# Designing a minibinder against a DNA polymerase V subunit

A tryptophan was the landmark of this binding site. It sat on a strand of hydrophobic residues, with two aspartates and an arginine in the loops nearby. The target was the autoproteolytic subunit of translesion error-prone DNA polymerase V from Bifidobacteriaceae, and the binder was a helical protein of 63 residues.

Target sequence: MNKHSSSPEETHVLSIASLHRAPRPIPEALEAVHAGFPSVAQDYFFSDFSFDENIITHPATTYAVRVAGDSMQGAGIFDGDLLLVDRALDAEDSDIVIAALDGELTVKRLIAQPGVPPYLHPENPRYPNIAISDLQDFLIWGVVIGNYHFLSRKDSSWRPA

Starting binder: SLTSAELQQLLQEFFQLSKEYPLTLEDIEQQERIMLEMAGGNEEMQERIRRMMDMFKRFIPNQ

Predicted structure:
Amino acid sequence: MNKHSSSPEETHVLSIASLHRAPRPIPEALEAVHAGFPSVAQDYFFSDFSFDENIITHPATTYAVRVAGDSMQGAGIFDGDLLLVDRALDAEDSDIVIAALDGELTVKRLIAQPGVPPYLHPENPRYPNIAISDLQDFLIWGVVIGNYHFLSRKDSSWRPA
Amino acid sequence: SLTSAELQQLLQEFFQLSKEYPLTLEDIEQQERIMLEMAGGNEEMQERIRRMMDMFKRFIPNQ
């Protein structure tokens, strides 16, 4: 197992990248459907799926964020994962966020319920909650809207160096 | 003189601006200079400013 970090640690940011535009659906396939030539292949492969158009709501403010560490495993975020993070969203209770803590970026769940002092919750019982009132320089960098966990290690250009 | 609470508010406001507008490295460096001037000779305050603004330089996207 080729990990960039060999030890347990708070889930933290390694790198941030702007999203490139994905290839657009092929217009010729749409024209064929319009012309009324249905087939078994057209019934199942009617048009290309565009990740940018169907999953990423705000592409100009959404970033791919590489992380390391294991403090968020209970949320399905593992060492080496690639997160999709939207900076235009206002963080709400129970959102997973990229938090800026004392000059470093980390990944936590925000707990901000009425009547309870707000805190940051790691999704791993080995790591403590962090009361926001205890932090001098707390900022929310962005809201995590999804993650990609690499199941194949062979041909990923996004693997850490 | 700049208080800790005033600095936190300035940092929050500048960070919020970074979400609404594409800030350049020059913008971040200019804000840093302004905040350092407001801190005067307070060494602890200056180190806090440098730490947070260095984080902004690394992690706020330049558009």

All structures and effects on binding were computed from modelled interfaces; none was measured.

At the start, binder helix 1 followed the target strand from F138 to that tryptophan, W141. Binder Q8 and Q12 hydrogen-bonded to the backbone of target F138, and K19 to that of I140. Binder F15 rested on target L139, I140 and W141, while S18 hydrogen-bonded to target R87.

On binder helix 3, R48 and R51 formed salt bridges with target D137, and M52, M55, F56 and F59 covered a surface that included target I16, L105 and L139. Each round mutated the reference, meaning the best design so far, and was compared with it.

## Round 1: M53K and P61G

Swapping in M53K and P61G was predicted to leave a weaker binder. M53, on helix 3, had no lasting contact with the target, whereas the loop residue P61 lay against target Y63 and W141. The variant could not be placed reliably, so the loss could not be traced to either mutation. Both were dropped.

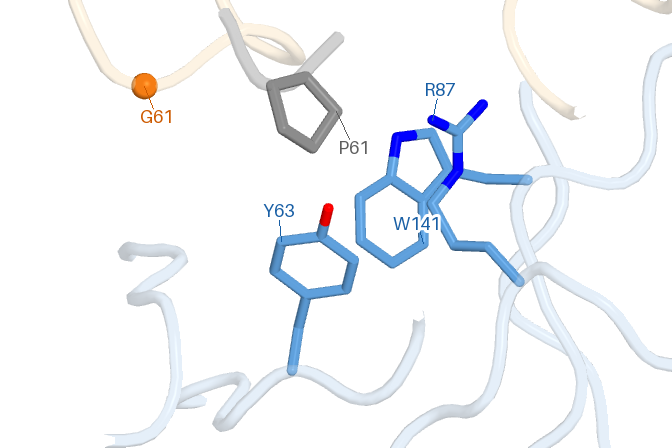
P61G near target Y63, R87 and W141, with the variant laid onto the earlier pose, the old side chain gray, the new residue orange and target residues blue. In every panel, a dashed line is a polar contact in that particular model; some don't hold up in repeat predictions, and the text doesn't count them.

## Round 2: R48Y

The model estimated that R48Y diminished binding. On helix 3, R48 had leaned on target Q136 and paired with D137. Tyrosine carries no positive charge, so loss of the salt bridge was a plausible cause, although the variant's pose was too uncertain to confirm it. Arginine stayed.

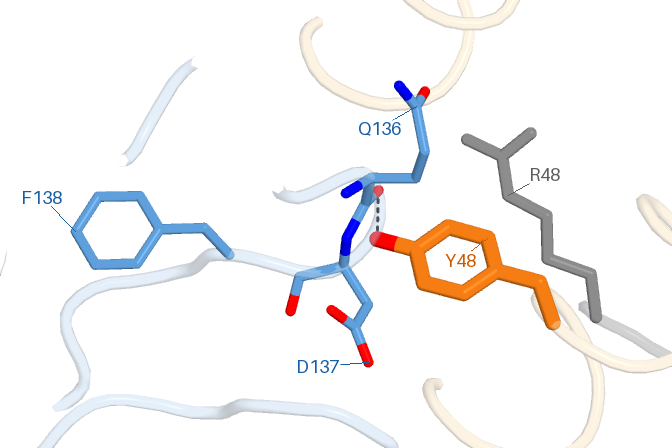
R48Y beside target Q136, D137 and F138.

## Round 3: R58N and P61K

Per the model, R58N with P61K probably impaired recognition of the target. R58, late in helix 3, had hydrogen-bonded to the backbone of target G103, and P61 had touched target Y63 and W141. Asparagine shortened one side chain, and lysine replaced a rigid ring with a flexible, charged chain. With no dependable pose, the cause remained open, and the pair was discarded.

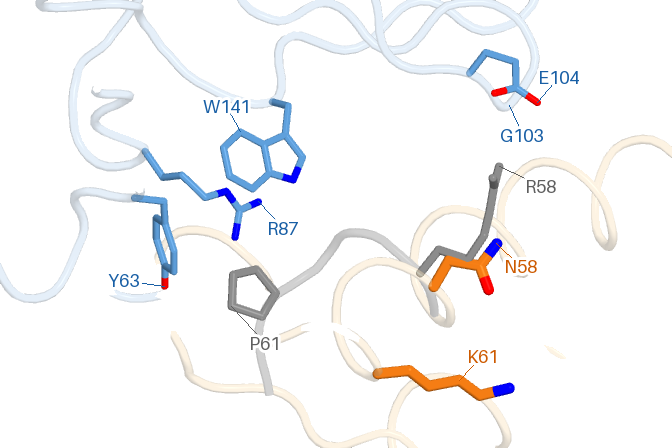
R58N and P61K laid onto the earlier pose, with target Y63, R87, G103, E104 and W141.

## Round 4: S18F and R48V

With S18F and R48V, predicted binding deteriorated sharply relative to the reference. Phenylalanine on helix 1 could not reproduce the serine's hydrogen bond to target R87, nor could valine form a salt bridge with target D137. Either loss may have mattered, but the model found no convincing placement for this variant. Neither mutation was kept.

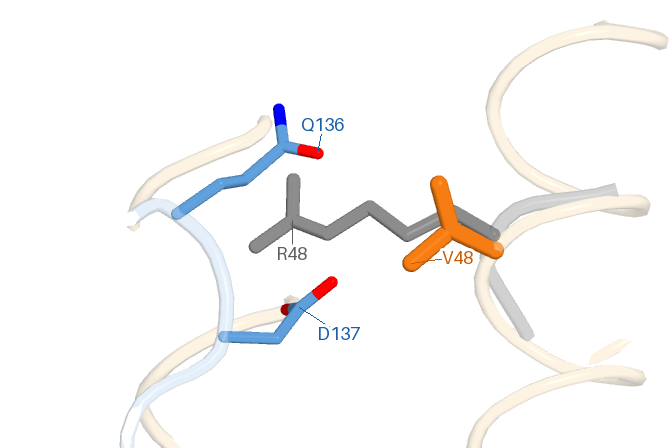
R48V laid onto the earlier pose, next to target Q136 and D137.

## Round 5: R58F

Introducing R58F gave a weaker binder in the prediction. The arginine's hydrogen bond to the target G103 backbone disappeared, and the new ring only grazed target I16. Binder F59 gained contact with target W141, but K19 lost its bond to target I140, and R51 let go of target D102 and D137. The ring apparently found little to rest on, and the reference stood.

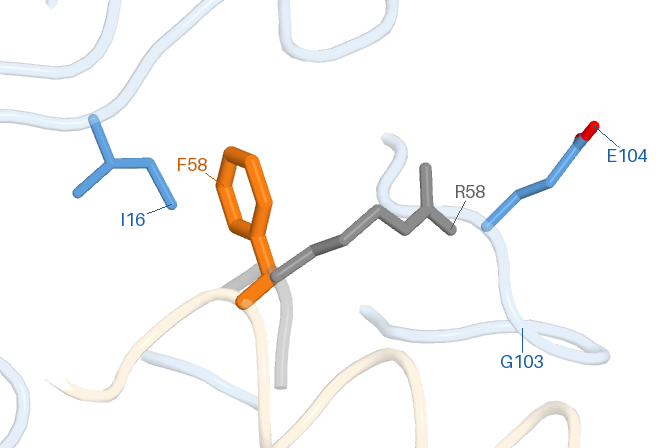
R58F with target I16, G103 and E104.

## Round 6: R58Y

By the model's estimate, R58Y reduced binding. Tyrosine gave up the bond to target G103 without finding a consistent partner, and the same K19 and R51 contacts vanished. Together with round 5, this suggested that a bulky aromatic side chain suited position 58 poorly. The starting design remained the reference.

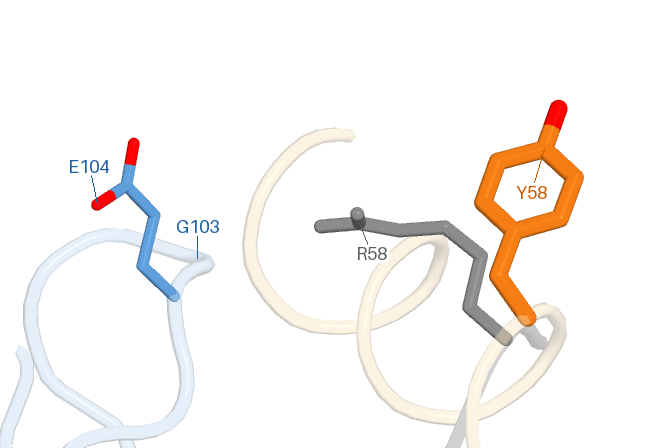
R58Y near target G103 and E104.

## Round 7: F15N

According to the model, F15N probably enhanced recognition, and by a large margin. On helix 1, phenylalanine had covered target L139, I140 and W141. Asparagine still touched L139 and added hydrogen bonds to target R87 and the I140 backbone. Even a hydrophobic strand has polar backbone groups, and a small amide that both donates and accepts hydrogen bonds seemed well matched to this spot.

Elsewhere, binder R58 bonded to the backbone of target V13, and F59 reached target W141. The K19 and R51 contacts lost in rounds 5 and 6 were lost here too, so their absence alone hardly explained those setbacks. The F15N design became the reference.

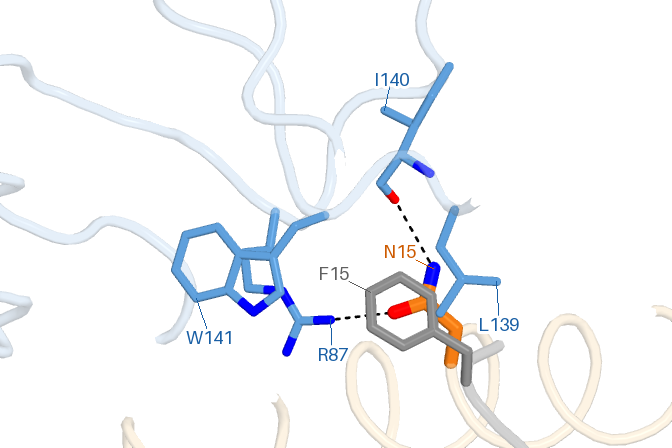
F15N among target R87, L139, I140 and W141.

## Round 8: Q12K and R48I

For Q12K with R48I, computed binding fell below that of the reference. On helix 1, lysine lost the glutamine's hydrogen bond to the target F138 backbone and only brushed L139. Isoleucine still touched target D137, but without the salt bridge or the hydrogen bond to Q136. Several other helix 3 contacts also shifted. Both mutations removed polar interactions, so neither could be singled out, and neither was retained.

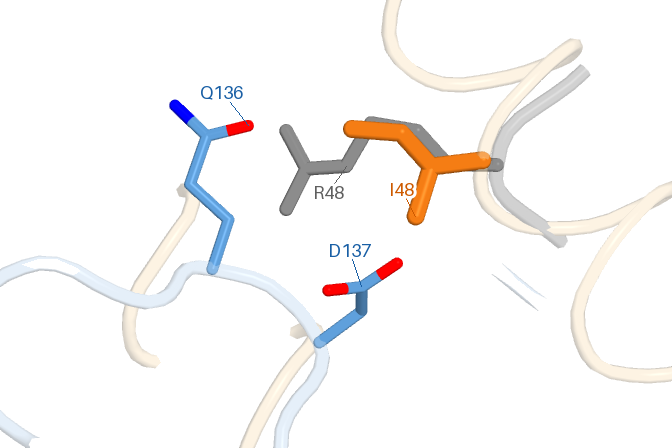
R48I beside target Q136 and D137.

## Round 9: R58M

Substituting R58M was predicted to leave about as good a binder. The hydrogen bond to the target V13 backbone gave way to nonpolar contact with target L105, perhaps an even trade that a flexible chain could make more easily than a ring. Position 58 thus did not seem to require a charge in this background. The reference kept R58.

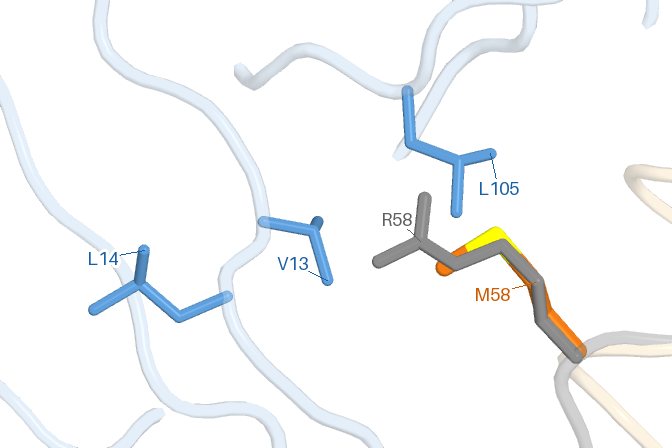
R58M with target V13, L14 and L105.

## Round 10: Q8M and R48K

The model estimated that Q8M with R48K greatly diminished binding. On helix 1, methionine lay along target Q136, D137 and F138 but lost the glutamine's bond to the F138 backbone. Lysine hydrogen-bonded to target Q136 without pairing with D137. Binder K19 regained its bond to target I140, while R58 lost its bond to target V13. The added contacts apparently did not make up for the missing polar ones, and the pair was dropped.

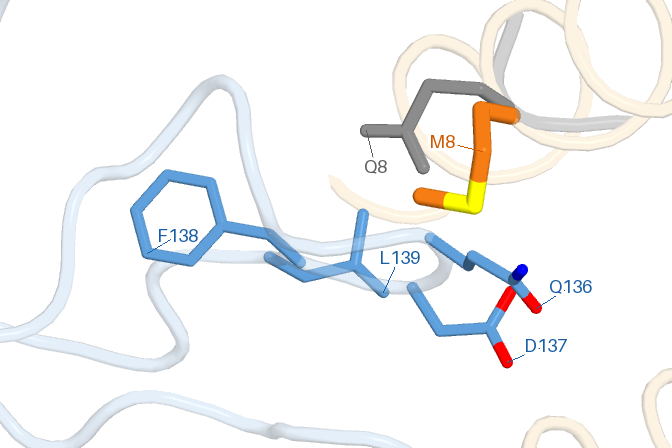
Q8M alongside target Q136, D137, F138 and L139.

## Round 11: R48K and R58E

Per the model, R48K with R58E probably impaired recognition severely. This time lysine held the salt bridge to target D137 but lost Q136, so in neither variant did it engage both as arginine had. Glutamate gave up the bond to the target V13 backbone and scarcely reached I16. The charge reversal may have contributed, but its share could not be separated. The reference was unchanged.

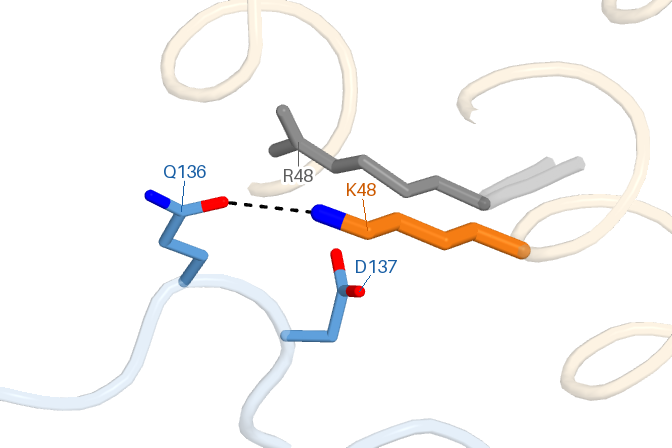
R48K next to target Q136 and D137.

## Round 12: N62P

With N62P, predicted binding stayed about level with the reference. Neither residue engaged the target consistently from this loop position near the binder's end. Binder R58 lost its bond to target V13 at no evident cost, hinting that the bond was dispensable. N62P was not carried forward.

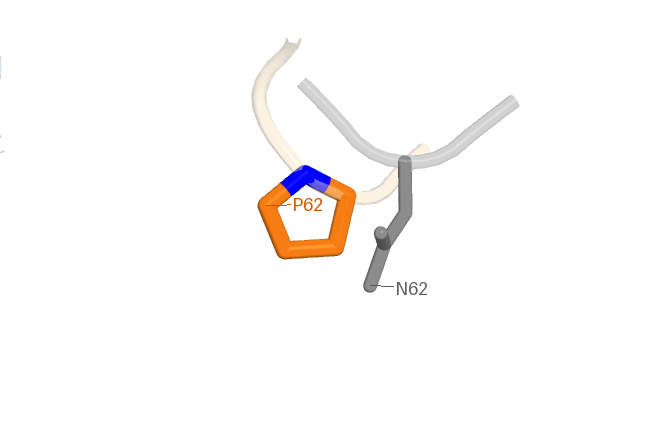
N62P, with no target residue close enough to draw.

## Round 13: I60M

Swapping in I60M was predicted to make a stronger binder. Neither side chain had a stable target contact from this position at the end of helix 3. Elsewhere, binder K19, F59 and P61 gained contacts with target I140, V13 and Y63, respectively, while M55, R58 and F59 lost theirs with target A100, V13 and W141. These mixed shifts did not clearly explain the gain. I60M joined F15N in the reference.

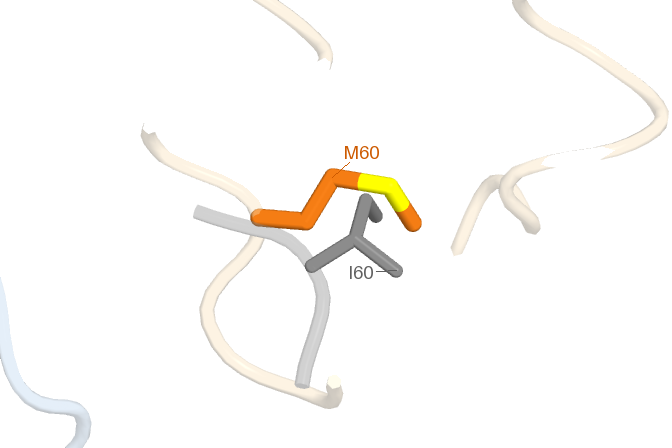
I60M, with no target residue within drawing range.

## Round 14: P22L

The model estimated that P22L made little difference to binding. Proline and leucine both lacked a steady target partner in this binder loop. New hydrogen bonds joined the binder S18 backbone to target R87, and binder R58 to the target G103 backbone, without a net benefit. The reference kept proline.

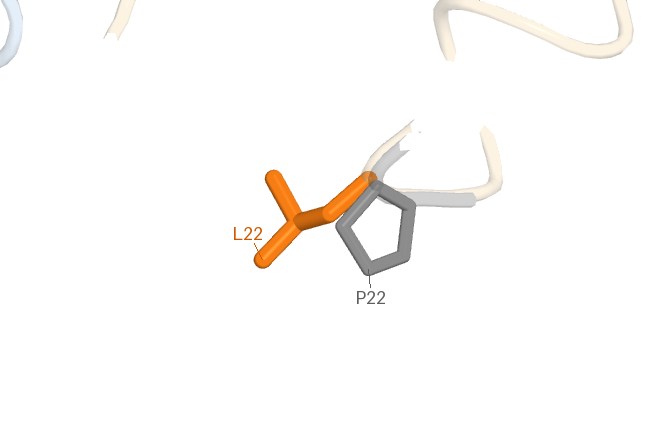
P22L, with no target residue near enough to show.

## Round 15: R48H

In the model, R48H probably weakened recognition. Histidine still lay against target Q136 and D137, but an ordinary hydrogen bond to D137 replaced the salt bridge, and binder L11 lost contact with that aspartate. Histidine is shorter than arginine and mostly uncharged at neutral pH, which again suggested that reach and charge mattered here. R48 was retained.

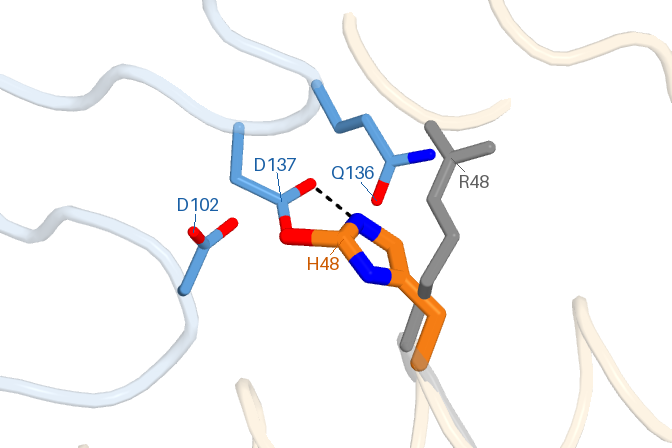
R48H with target D102, Q136 and D137.

## Round 16: Y21K and P61G

With Y21K and P61G, predicted binding improved over the reference. Loop position 21 had no regular target contact before or after, and glycine gave up the proline's contact with target Y63. However, binder M60 now settled against target R87 and W141, and the S18 backbone hydrogen-bonded to R87.

Glycine's flexibility may have let the neighbouring methionine reach the target, an option absent in round 1, where P61G came with M53K and position 60 was isoleucine. Neither mutation was tested alone, however. Both entered the reference.

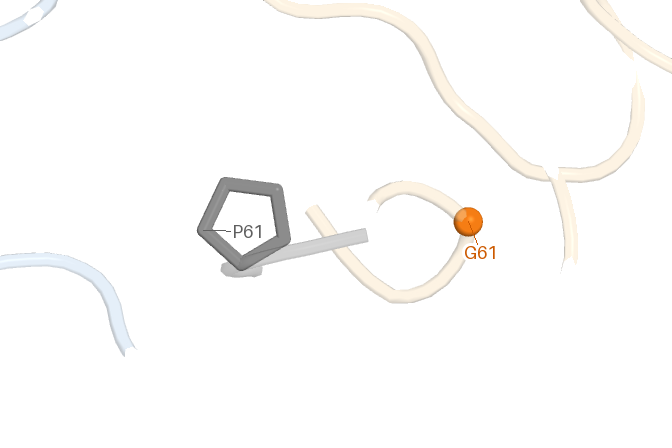
P61G, with the old binder laid onto the new pose and no target residue close enough to draw.

## Round 17: M52T and M55H

Introducing M52T and M55H left a far weaker binder in the prediction. On helix 3, M52 had spanned target D102, D137 and L139, whereas threonine hardly reached L139. Histidine kept the contact of M55 with target L105 but lost G103. Replacing two long, nonpolar chains with more polar ones likely left this surface poorly covered, though their separate effects were unknown. Both were discarded.

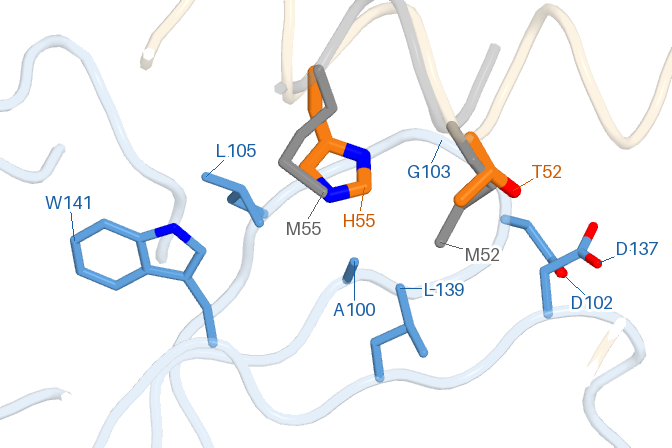
M52T and M55H facing target A100, D102, G103, L105, D137, L139 and W141.

## The resulting design

The best design came from round 16 and carried F15N, Y21K, I60M and P61G. It was predicted to bind far better than the starting design, and its interface was modelled with confidence.

Final binder: SLTSAELQQLLQEFNQLSKEKPLTLEDIEQQERIMLEMAGGNEEMQERIRRMMDMFKRFMGNQ

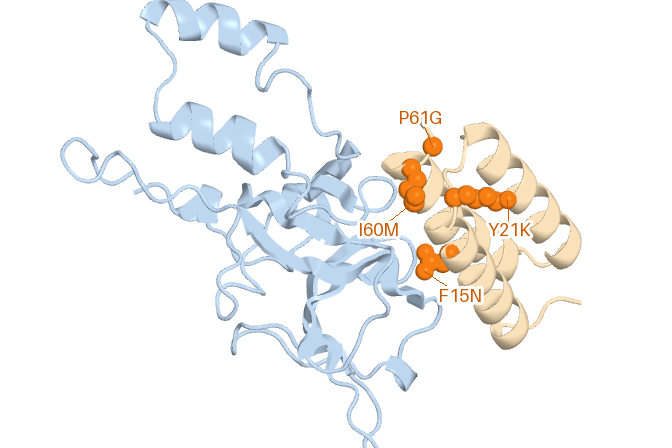
The whole final complex, with the target pale blue, the binder pale orange and side chains that differ from the start as orange spheres.

## What this target wanted from a binder

On binder helix 1, the predictions favored amides that hydrogen-bonded to the target's strand backbone. The clearest case was N15, which linked target I140 and R87 and far outperformed phenylalanine. Q8 and Q12 bonded to target F138, although each was only changed together with R48. S18 supplied further bonding to target R87.

On helix 3, they favored arginine at 48, able to engage both target Q136 and D137; every variant that replaced it fared worse. Nonpolar M52, M55, F56 and F59 covered the surface around target L139, L105 and I16, though the two phenylalanines were never varied. Methionine was preferred to isoleucine at 60, and it reached target R87 and W141 once K21 and G61 were present.

The predictions argued against replacing binder R48, placing aromatic rings at 58, or making 52 and 55 polar together. Overall, they favored hydrogen-bonding side chains along the target's backbone, an arginine at D137, and nonpolar cover over its leucines.